Designing a minibinder against ribosomal protein bL21

The target was bL21, a protein of the bacterial large ribosomal subunit. All structures and binding outcomes here were estimated by computation, and none was measured.

Target sequence: MYAIVESGGKQYKVQEGELFRVELLKSEEGSTLDISDVLAVVDGDNFKFGTPRVEGAKVVCSVLKHDKAKKILVFKYKPKKNYRRKQGHRQPYTLLKVEKIEA

Starting design: GAEKEAAKALLRNLLIVMKLFEDDPDIVIRFGRAIMKRLRGYKKVAKKVSKLVDEYKELAKKGDKKAIKKFIKKAEKLFDELEKLLDQ

This is the structural model for those sequences.
């Protein structure tokens, strides 16, 4: 069974027991939170459709940590001196664990 | 009214499912056909969704993930048009 949820303007496909990264939240590490913005539920051949949210549905999550993604390299090319400069960027995120999908 | 807004949500959800289930196109096809049935009151929109799902199915048979990603980007524009049709 999958739930499709929205958090921070982004959508995620999740199942019970799954770890997933969302845009950084303010919830305290170690706390529990409910995601009530459930857009759809996919359960085998059975679908629940949000119009816009599936009423009464929620995804119960544990907040595991807040961190930053691995550094990525961004090249800036400056033709004047054939110069290549690497820039590091690390996207902030919250790691959640899906404890239960209530649908 | 409420029926129109529900139909818009169904269209947005189909697009989201197309993006999130890249590794399971059968779910996309079944989800799309289920949405078509709920759009029966909007025959033009339902027909266009049906054609979209059929095209997606043919691309999924080929297994070309890059072509599917390009198709999904084109589908975004179609869904904007379908939402405007629902407002008429």
């Amino acid at each position: 069974m999958y739930a499709i949820v929205e958090s921070g303007g982004k959508q995620y496909k999740v199942q019970e027991g799954e770890l997933f990264r969302v845009e950084l939240l303010k919830s305290e590490e170690g706390s529990t939170l409910d995601i009530s913005d459930v857009l759809a539920v996919v359960d085998g051949d059975n679908f629940k459709f949000g119009t816009p949210r599936v009423e009464g549905a929620k995804v119960v999550c544990s907040v595991l940590k807040h961190d930053k993604a691995k550094k990525i390299l961004v090249f800036k090319y400056k033709p004047k001196k054939n110069y290549r400069r690497k820039q590091g960027h690390r996207q902030p995120y919250t790691l959640l664990k899906v404890e239960k999908i209530e649908a | 009214g409420a029926e129109k807004e529900a139909a818009k949500a169904l269209l947005r959800n189909l697009l989201i499912v197309m993006k999130l289930f890249e590794d399971d196109p059968d779910i996309v096809i079944r989800f799309g056909r289920a949405i078509m049935k709920r759009l029966r009151g909007y025959k033009k929109v339902a027909k266009k969704v049906s054609k979209l799902v059929d095209e997606y199915k043919e691309l999924a048979k080929k297994g070309d993930k890059k072509a599917i990603k390009k198709f999904i980007k084109k589908a975004e524009k179609l869904f904007d048009e379908l939402e405007k049709l629902l407002d008429q």

The 88-residue binder laid two helices against the target's strands and adjoining loops. Along helix 1, Ala6 and Ala9 met target Thr51, Asn13 hydrogen-bonded to the backbone of target Leu39 and Gly50, and Leu20 and the loop residue Phe21 sat around target Ile4 and Lys13. Helix 2 covered target Phe47 and Phe49, with Phe31 also reaching target Ala40 and Val42. This design was the first baseline, the standard against which changes were judged.

1. The combination N13I, V17R, F31T and R38W greatly reduced predicted binding, leaving no reliable pose. Binder Asn13 lost its hydrogen-bonding amide, and a small, polar threonine replaced the Phe31 ring that had spanned four hydrophobic target residues. Either could have mattered, as could the added charge at 17 or bulk at 38.

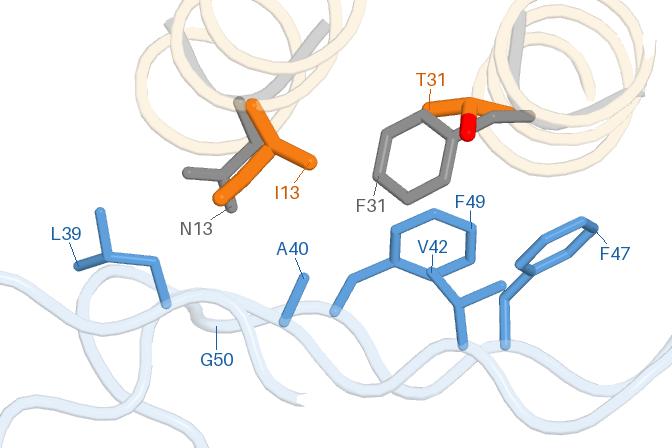
F31T and N13I are overlaid on the earlier pose near target Leu39, Phe47 and Phe49, with old side chains gray, new ones orange and target residues blue. In every panel, a dashed line is a polar contact in that particular model; only those that persist from model to model count as bonds in the text.

2. With R30Y and A34W, the design came out far behind in the prediction. Binder Arg30 had formed a salt bridge with target Asp45, which tyrosine could not keep. Tryptophan at 34 touched target Phe49 and Thr51, where alanine had lain against Phe47 and Phe49. Contacts along helix 1 also shifted, suggesting that the large rings had displaced the binder.

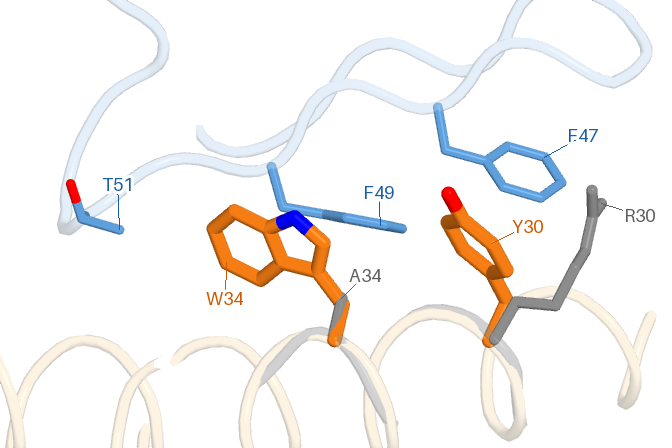
R30Y and A34W appear beside target Phe47, Phe49 and Thr51, with the old binder laid onto the new pose.

3. Together, I16Q, L20A, F21L and I27R were predicted to be very harmful. The binder could not be placed with confidence. Its Leu20 had touched target Ile4, Gln11, Tyr12 and Lys13, and its Phe21 had covered target Tyr2, Ile4 and Lys13. Shrinking both while making positions 16 and 27 polar probably removed too much hydrophobic surface.

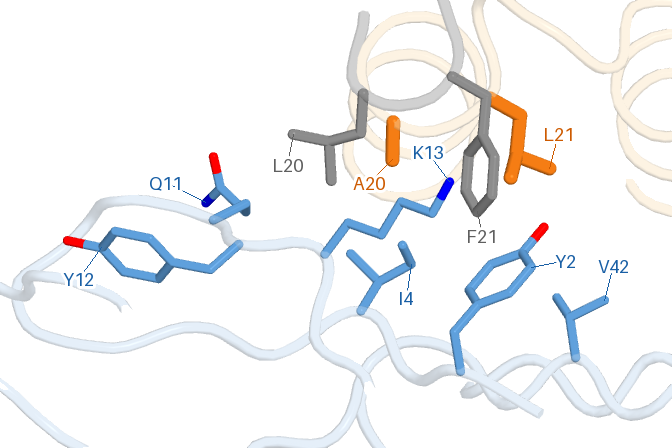
L20A and F21L are shown with target Tyr2, Ile4, Gln11 and Lys13.

4. D24M and I35L improved predicted binding. In the binder's loop, Asp24 had made no lasting contact, whereas methionine settled against target Tyr2 and Lys13. Its flexible, nonpolar chain plausibly suited the aromatic ring and the lysine's hydrocarbon stem. Leu35 touched target Phe49 as isoleucine had, while binder Leu10 gained target Thr51 and binder Arg12 paired with target Glu6. Neither change was tested alone, and both entered the new baseline.

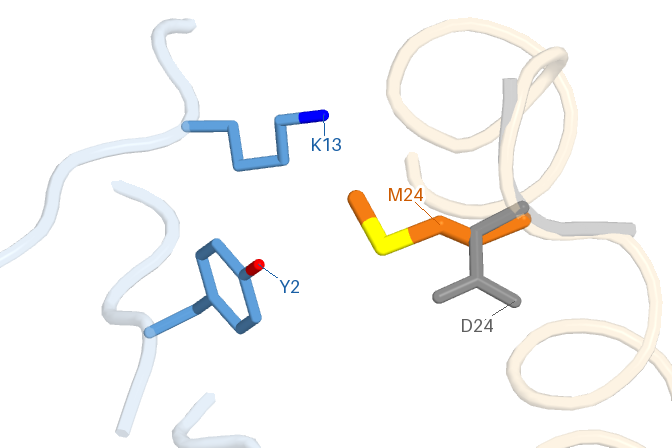
D24M is shown beside target Tyr2 and Lys13.

5. Predicted binding fell sharply with D23P and F31Q. No dependable pose emerged. Proline removed the charge with which binder Asp23 had paired with target Lys13 in the baseline, and it may have strained the loop. Glutamine at 31 offered a polar amide to a hydrophobic patch, another likely cost.

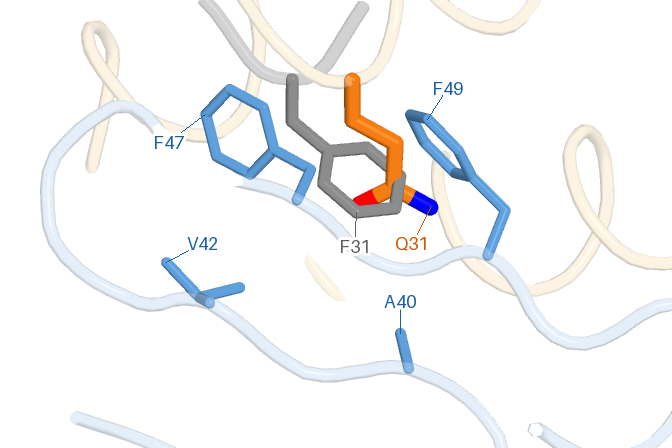
F31Q is overlaid on the earlier pose among target Ala40, Val42, Phe47 and Phe49.

6. A9M, R12T, I16M and L35V put the design far behind in the prediction. Binder Met16 reached target Ile4 and Leu39 as well as Gln11, and Val35 still touched target Phe49. However, Thr12 lost the salt bridge to target Glu6, and binder positions 6, 9 and 10 all lost target Thr51. The longer side chain at 9 may have pushed that end of the helix away.

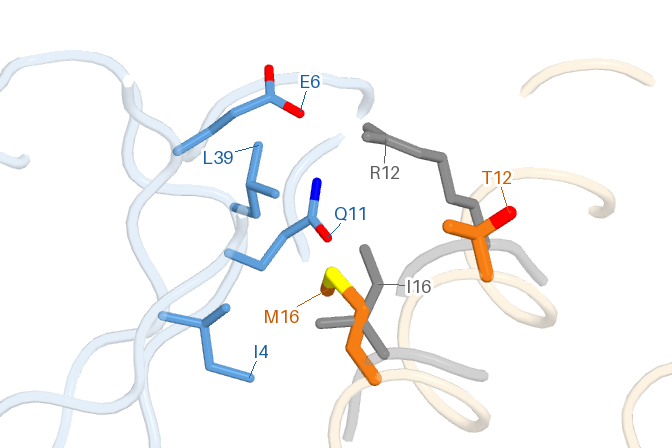
I16M and R12T appear with target Ile4, Glu6, Gln11 and Leu39.

7. The set N13H, F21N, A34L and L35W was predicted to do great harm. The binder's placement became uncertain. Asparagine at 21 removed a ring from the patch around target Tyr2 and Ile4, while larger side chains at 13, 34 and 35 may have crowded the region around target Phe49.

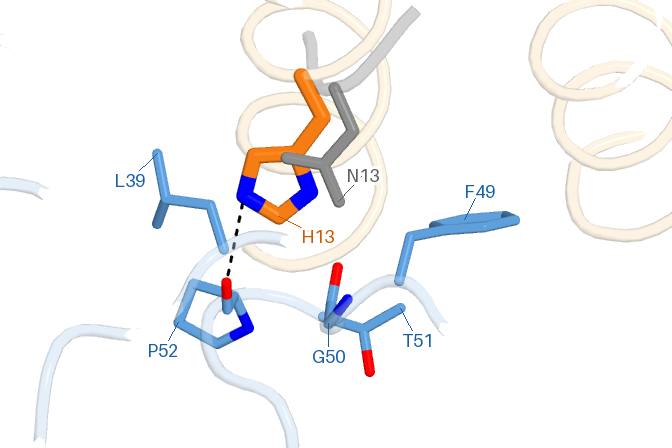
N13H is shown near target Leu39, Phe49 and Gly50.

8. Pairing N13L with F31K reduced predicted binding severely, and no trustworthy pose was found. Leucine could not make the side-chain hydrogen bonds of binder Asn13. Lysine at 31 brought a charge to target Ala40, Val42, Phe47 and Phe49, where burying it would probably be costly. This round could not separate the two effects.

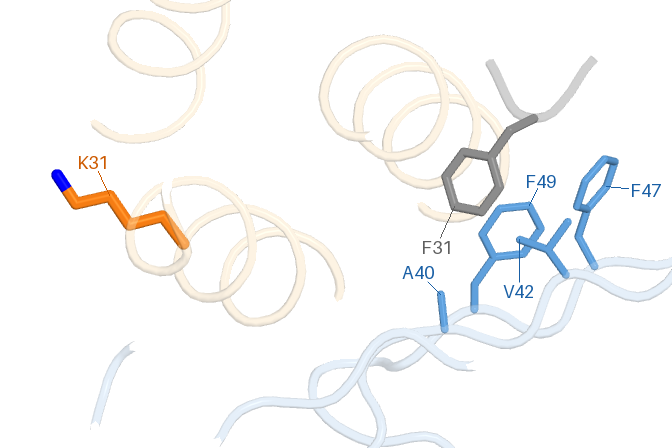
F31K is overlaid on the earlier pose beside target Ala40, Val42, Phe47 and Phe49.

9. E5R, A9S, D26G and R38Q left predicted binding essentially unchanged. Binder positions 5 and 26 had no stable target contact before or after. Serine at 9, nearly as small as alanine, kept target Thr51 and Pro52. Glutamine at 38 still lay against target Phe49, so arginine's charge seemed dispensable there. The baseline was retained.

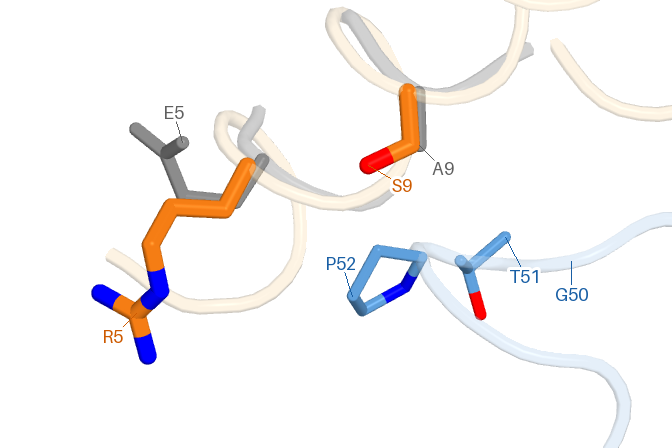
A9S and E5R are shown with target Gly50, Thr51 and Pro52.

10. L20T with F21Q came out far behind in the prediction. Binder Thr20 kept only target Gln11 and lost the backbone hydrogen bond to target Lys13, while Gln21 kept only target Ile4. As in round 3, smaller or more polar residues at this pair apparently covered the strands poorly.

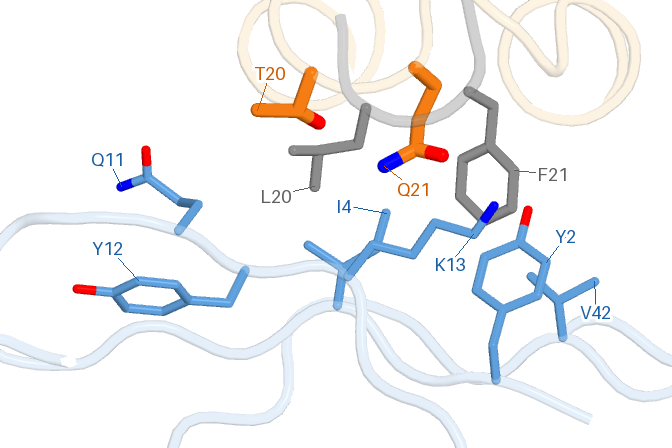
L20T and F21Q appear with target Tyr2, Ile4, Gln11 and Lys13.

11. Predicted binding was reduced by R12E, M24Y, I27L and R38K. Binder Glu12 could not pair with the like-charged target Glu6, and Tyr24 only grazed target Tyr2. Binder Leu20 and Asp23 both lost their polar links to target Lys13, perhaps because the rigid tyrosine fitted the loop less well than methionine. Leu27 gained a firmer contact with target Val42 and Lys38 kept target Phe49, evidently without making up the difference.

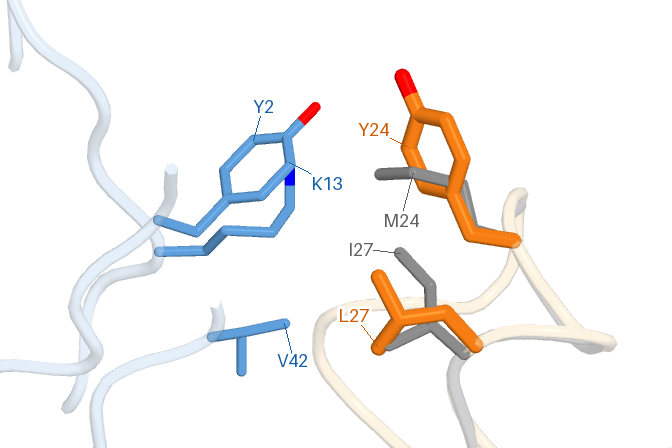
M24Y and I27L are shown beside target Tyr2, Lys13 and Val42.

12. L20P and A34R were predicted to be strongly harmful. Binder Pro20 merely brushed target Gln11, giving up leucine's other contacts, and proline can also distort a helix. Arg34 kept target Phe49 but lost Phe47. As with tryptophan and leucine earlier, a larger residue may have been hard to fit at 34, though none was tried alone.

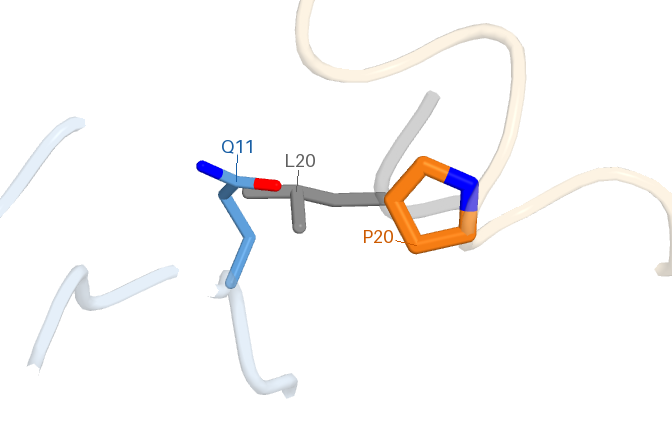
L20P appears near target Gln11, with the old binder laid onto the new pose.

13. A6M, A9L, R12Q and R30E brought a large drop in predicted binding, with no credible pose. Binder Glu30 put a negative charge where arginine had paired with target Asp45, probably turning attraction into repulsion. Both alanines facing target Thr51 also grew, and Gln12 lacked the charge that had complemented target Glu6.

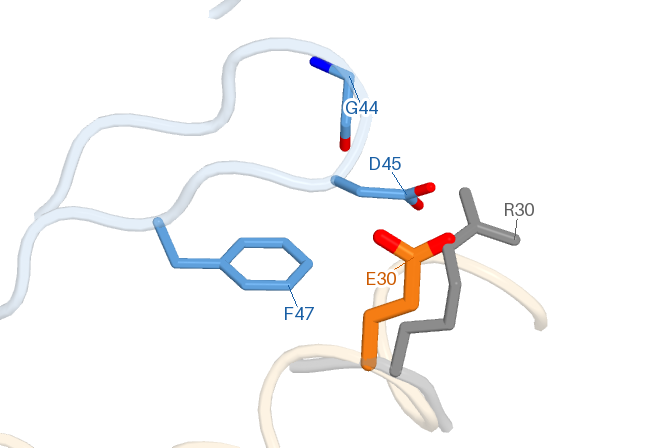
R30E is overlaid on the earlier pose near target Asp45 and Phe47.

14. The design carrying A6G, R12L, R30H and L35A fell far behind in the prediction. Its position on the target was unresolved. Histidine at 30, shorter than arginine and mostly neutral, was a poor substitute opposite target Asp45. Leu12 also gave up a charge, and trimming positions 6 and 35 probably thinned the packing on target Thr51 and Phe49.

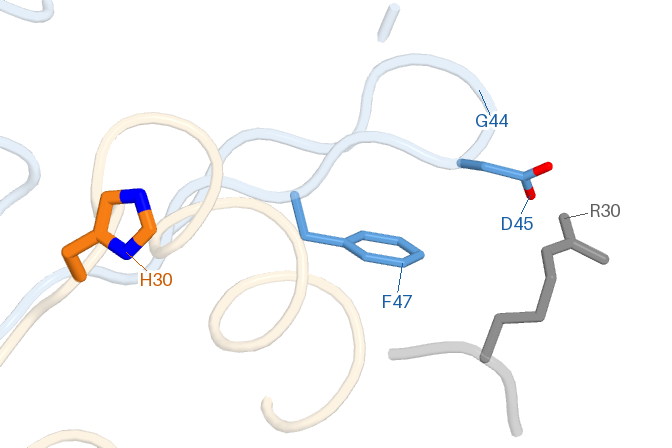
R30H is overlaid on the earlier pose beside target Asp45 and Phe47.

15. F31I and L35E were predicted to be about harmless. Binder Ile31 lost target Ala40 and Val42 but kept Phe47 and Phe49, and its nonpolar character may explain the contrast with threonine, glutamine and lysine. Glu35 still touched target Phe49, presumably through its hydrocarbon portion. Helix 1 traded some contacts for others, and the baseline stayed as it was.

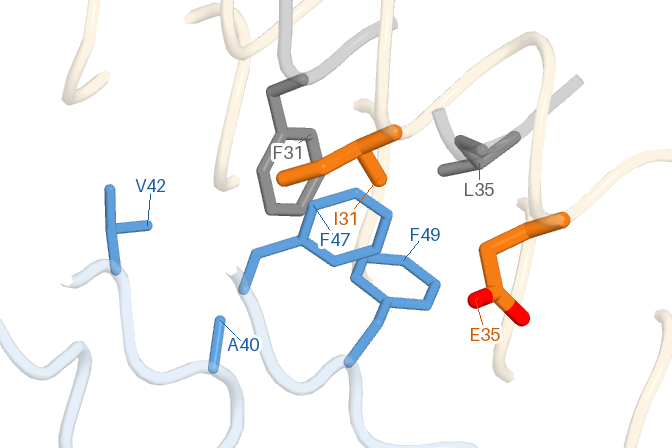
F31I and L35E are shown with target Ala40, Val42, Phe47 and Phe49.

16. With N13L, E22Q, L59V and K66R, the design came out ahead in the prediction. Binder Leu13 exchanged asparagine's hydrogen bonds for hydrophobic packing on target Leu39, Ala40 and Phe49. The other three positions had no lasting target contact, making leucine the likeliest contributor and pointing to F31K as the trouble in round 8. Binder Arg12 lost its salt bridge, which therefore seemed inessential. All four changes were carried into the baseline.

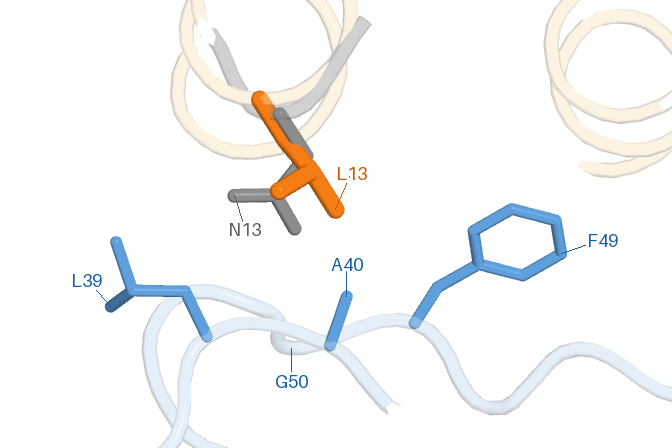
N13L appears beside target Leu39, Ala40, Phe49 and Gly50.

17. L20F with F31I greatly reduced predicted binding. Binder Phe20 kept most of leucine's contacts, including the backbone hydrogen bond, but both it and Phe21 lost target Ile4. Ile31 again missed target Ala40 and Val42, and binder Ala34 and Arg38 lost target Phe47 and Phe49, respectively. Since F31I had been tolerated in round 15, the bulkier ring at 20 was the stronger suspect, although the surrounding sequence differed.

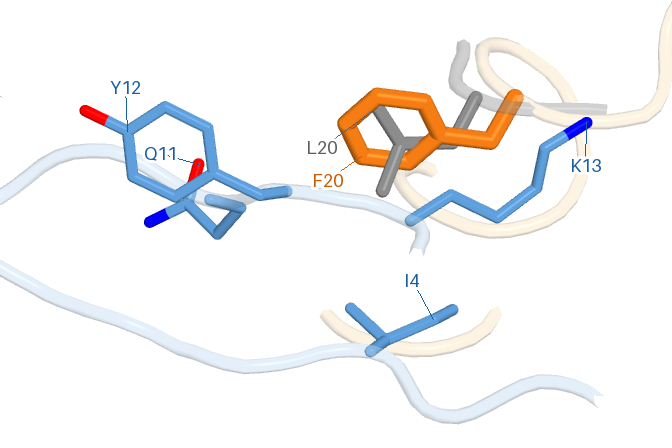
L20F is shown with target Ile4, Gln11, Tyr12 and Lys13.

The best design overall came from round 16 and carried N13L, E22Q, D24M, I35L, L59V and K66R. Its interface was modelled with confidence, and its predicted binding was improved over the start.

Final design: GAEKEAAKALLRLLLIVMKLFQDMPDIVIRFGRALMKRLRGYKKVAKKVSKLVDEYKEVAKKGDKRAIKKFIKKAEKLFDELEKLLDQ

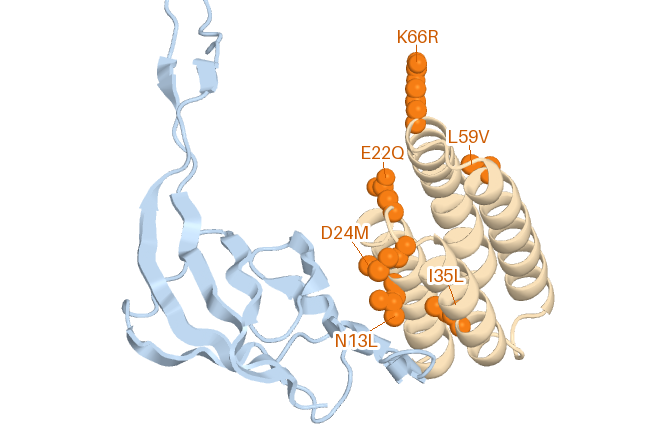
The whole final complex is shown with the target pale blue, the binder pale orange and side chains that differ from the start as orange spheres.

Taken together, the predictions favored covering two largely hydrophobic areas of this target, though the grouped changes left each position's role an inference. Around target Leu39, Ala40, Phe47 and Phe49, they favored leucine at binder position 13 and a nonpolar residue at 31, with phenylalanine reaching furthest. Around target Tyr2, Ile4 and Lys13, they favored binder Leu20, Phe21 and a flexible Met24. At the edges, the best design paired binder Arg30 with target Asp45 and binder Asp23 with target Lys13, while binder positions 35 and 38 tolerated some polar replacements. The predictions argued against bulk at binder positions 6, 9 and 34, polar residues at 21 and 31, loss of the positive charge at 30, and either shrinking or enlarging Leu20.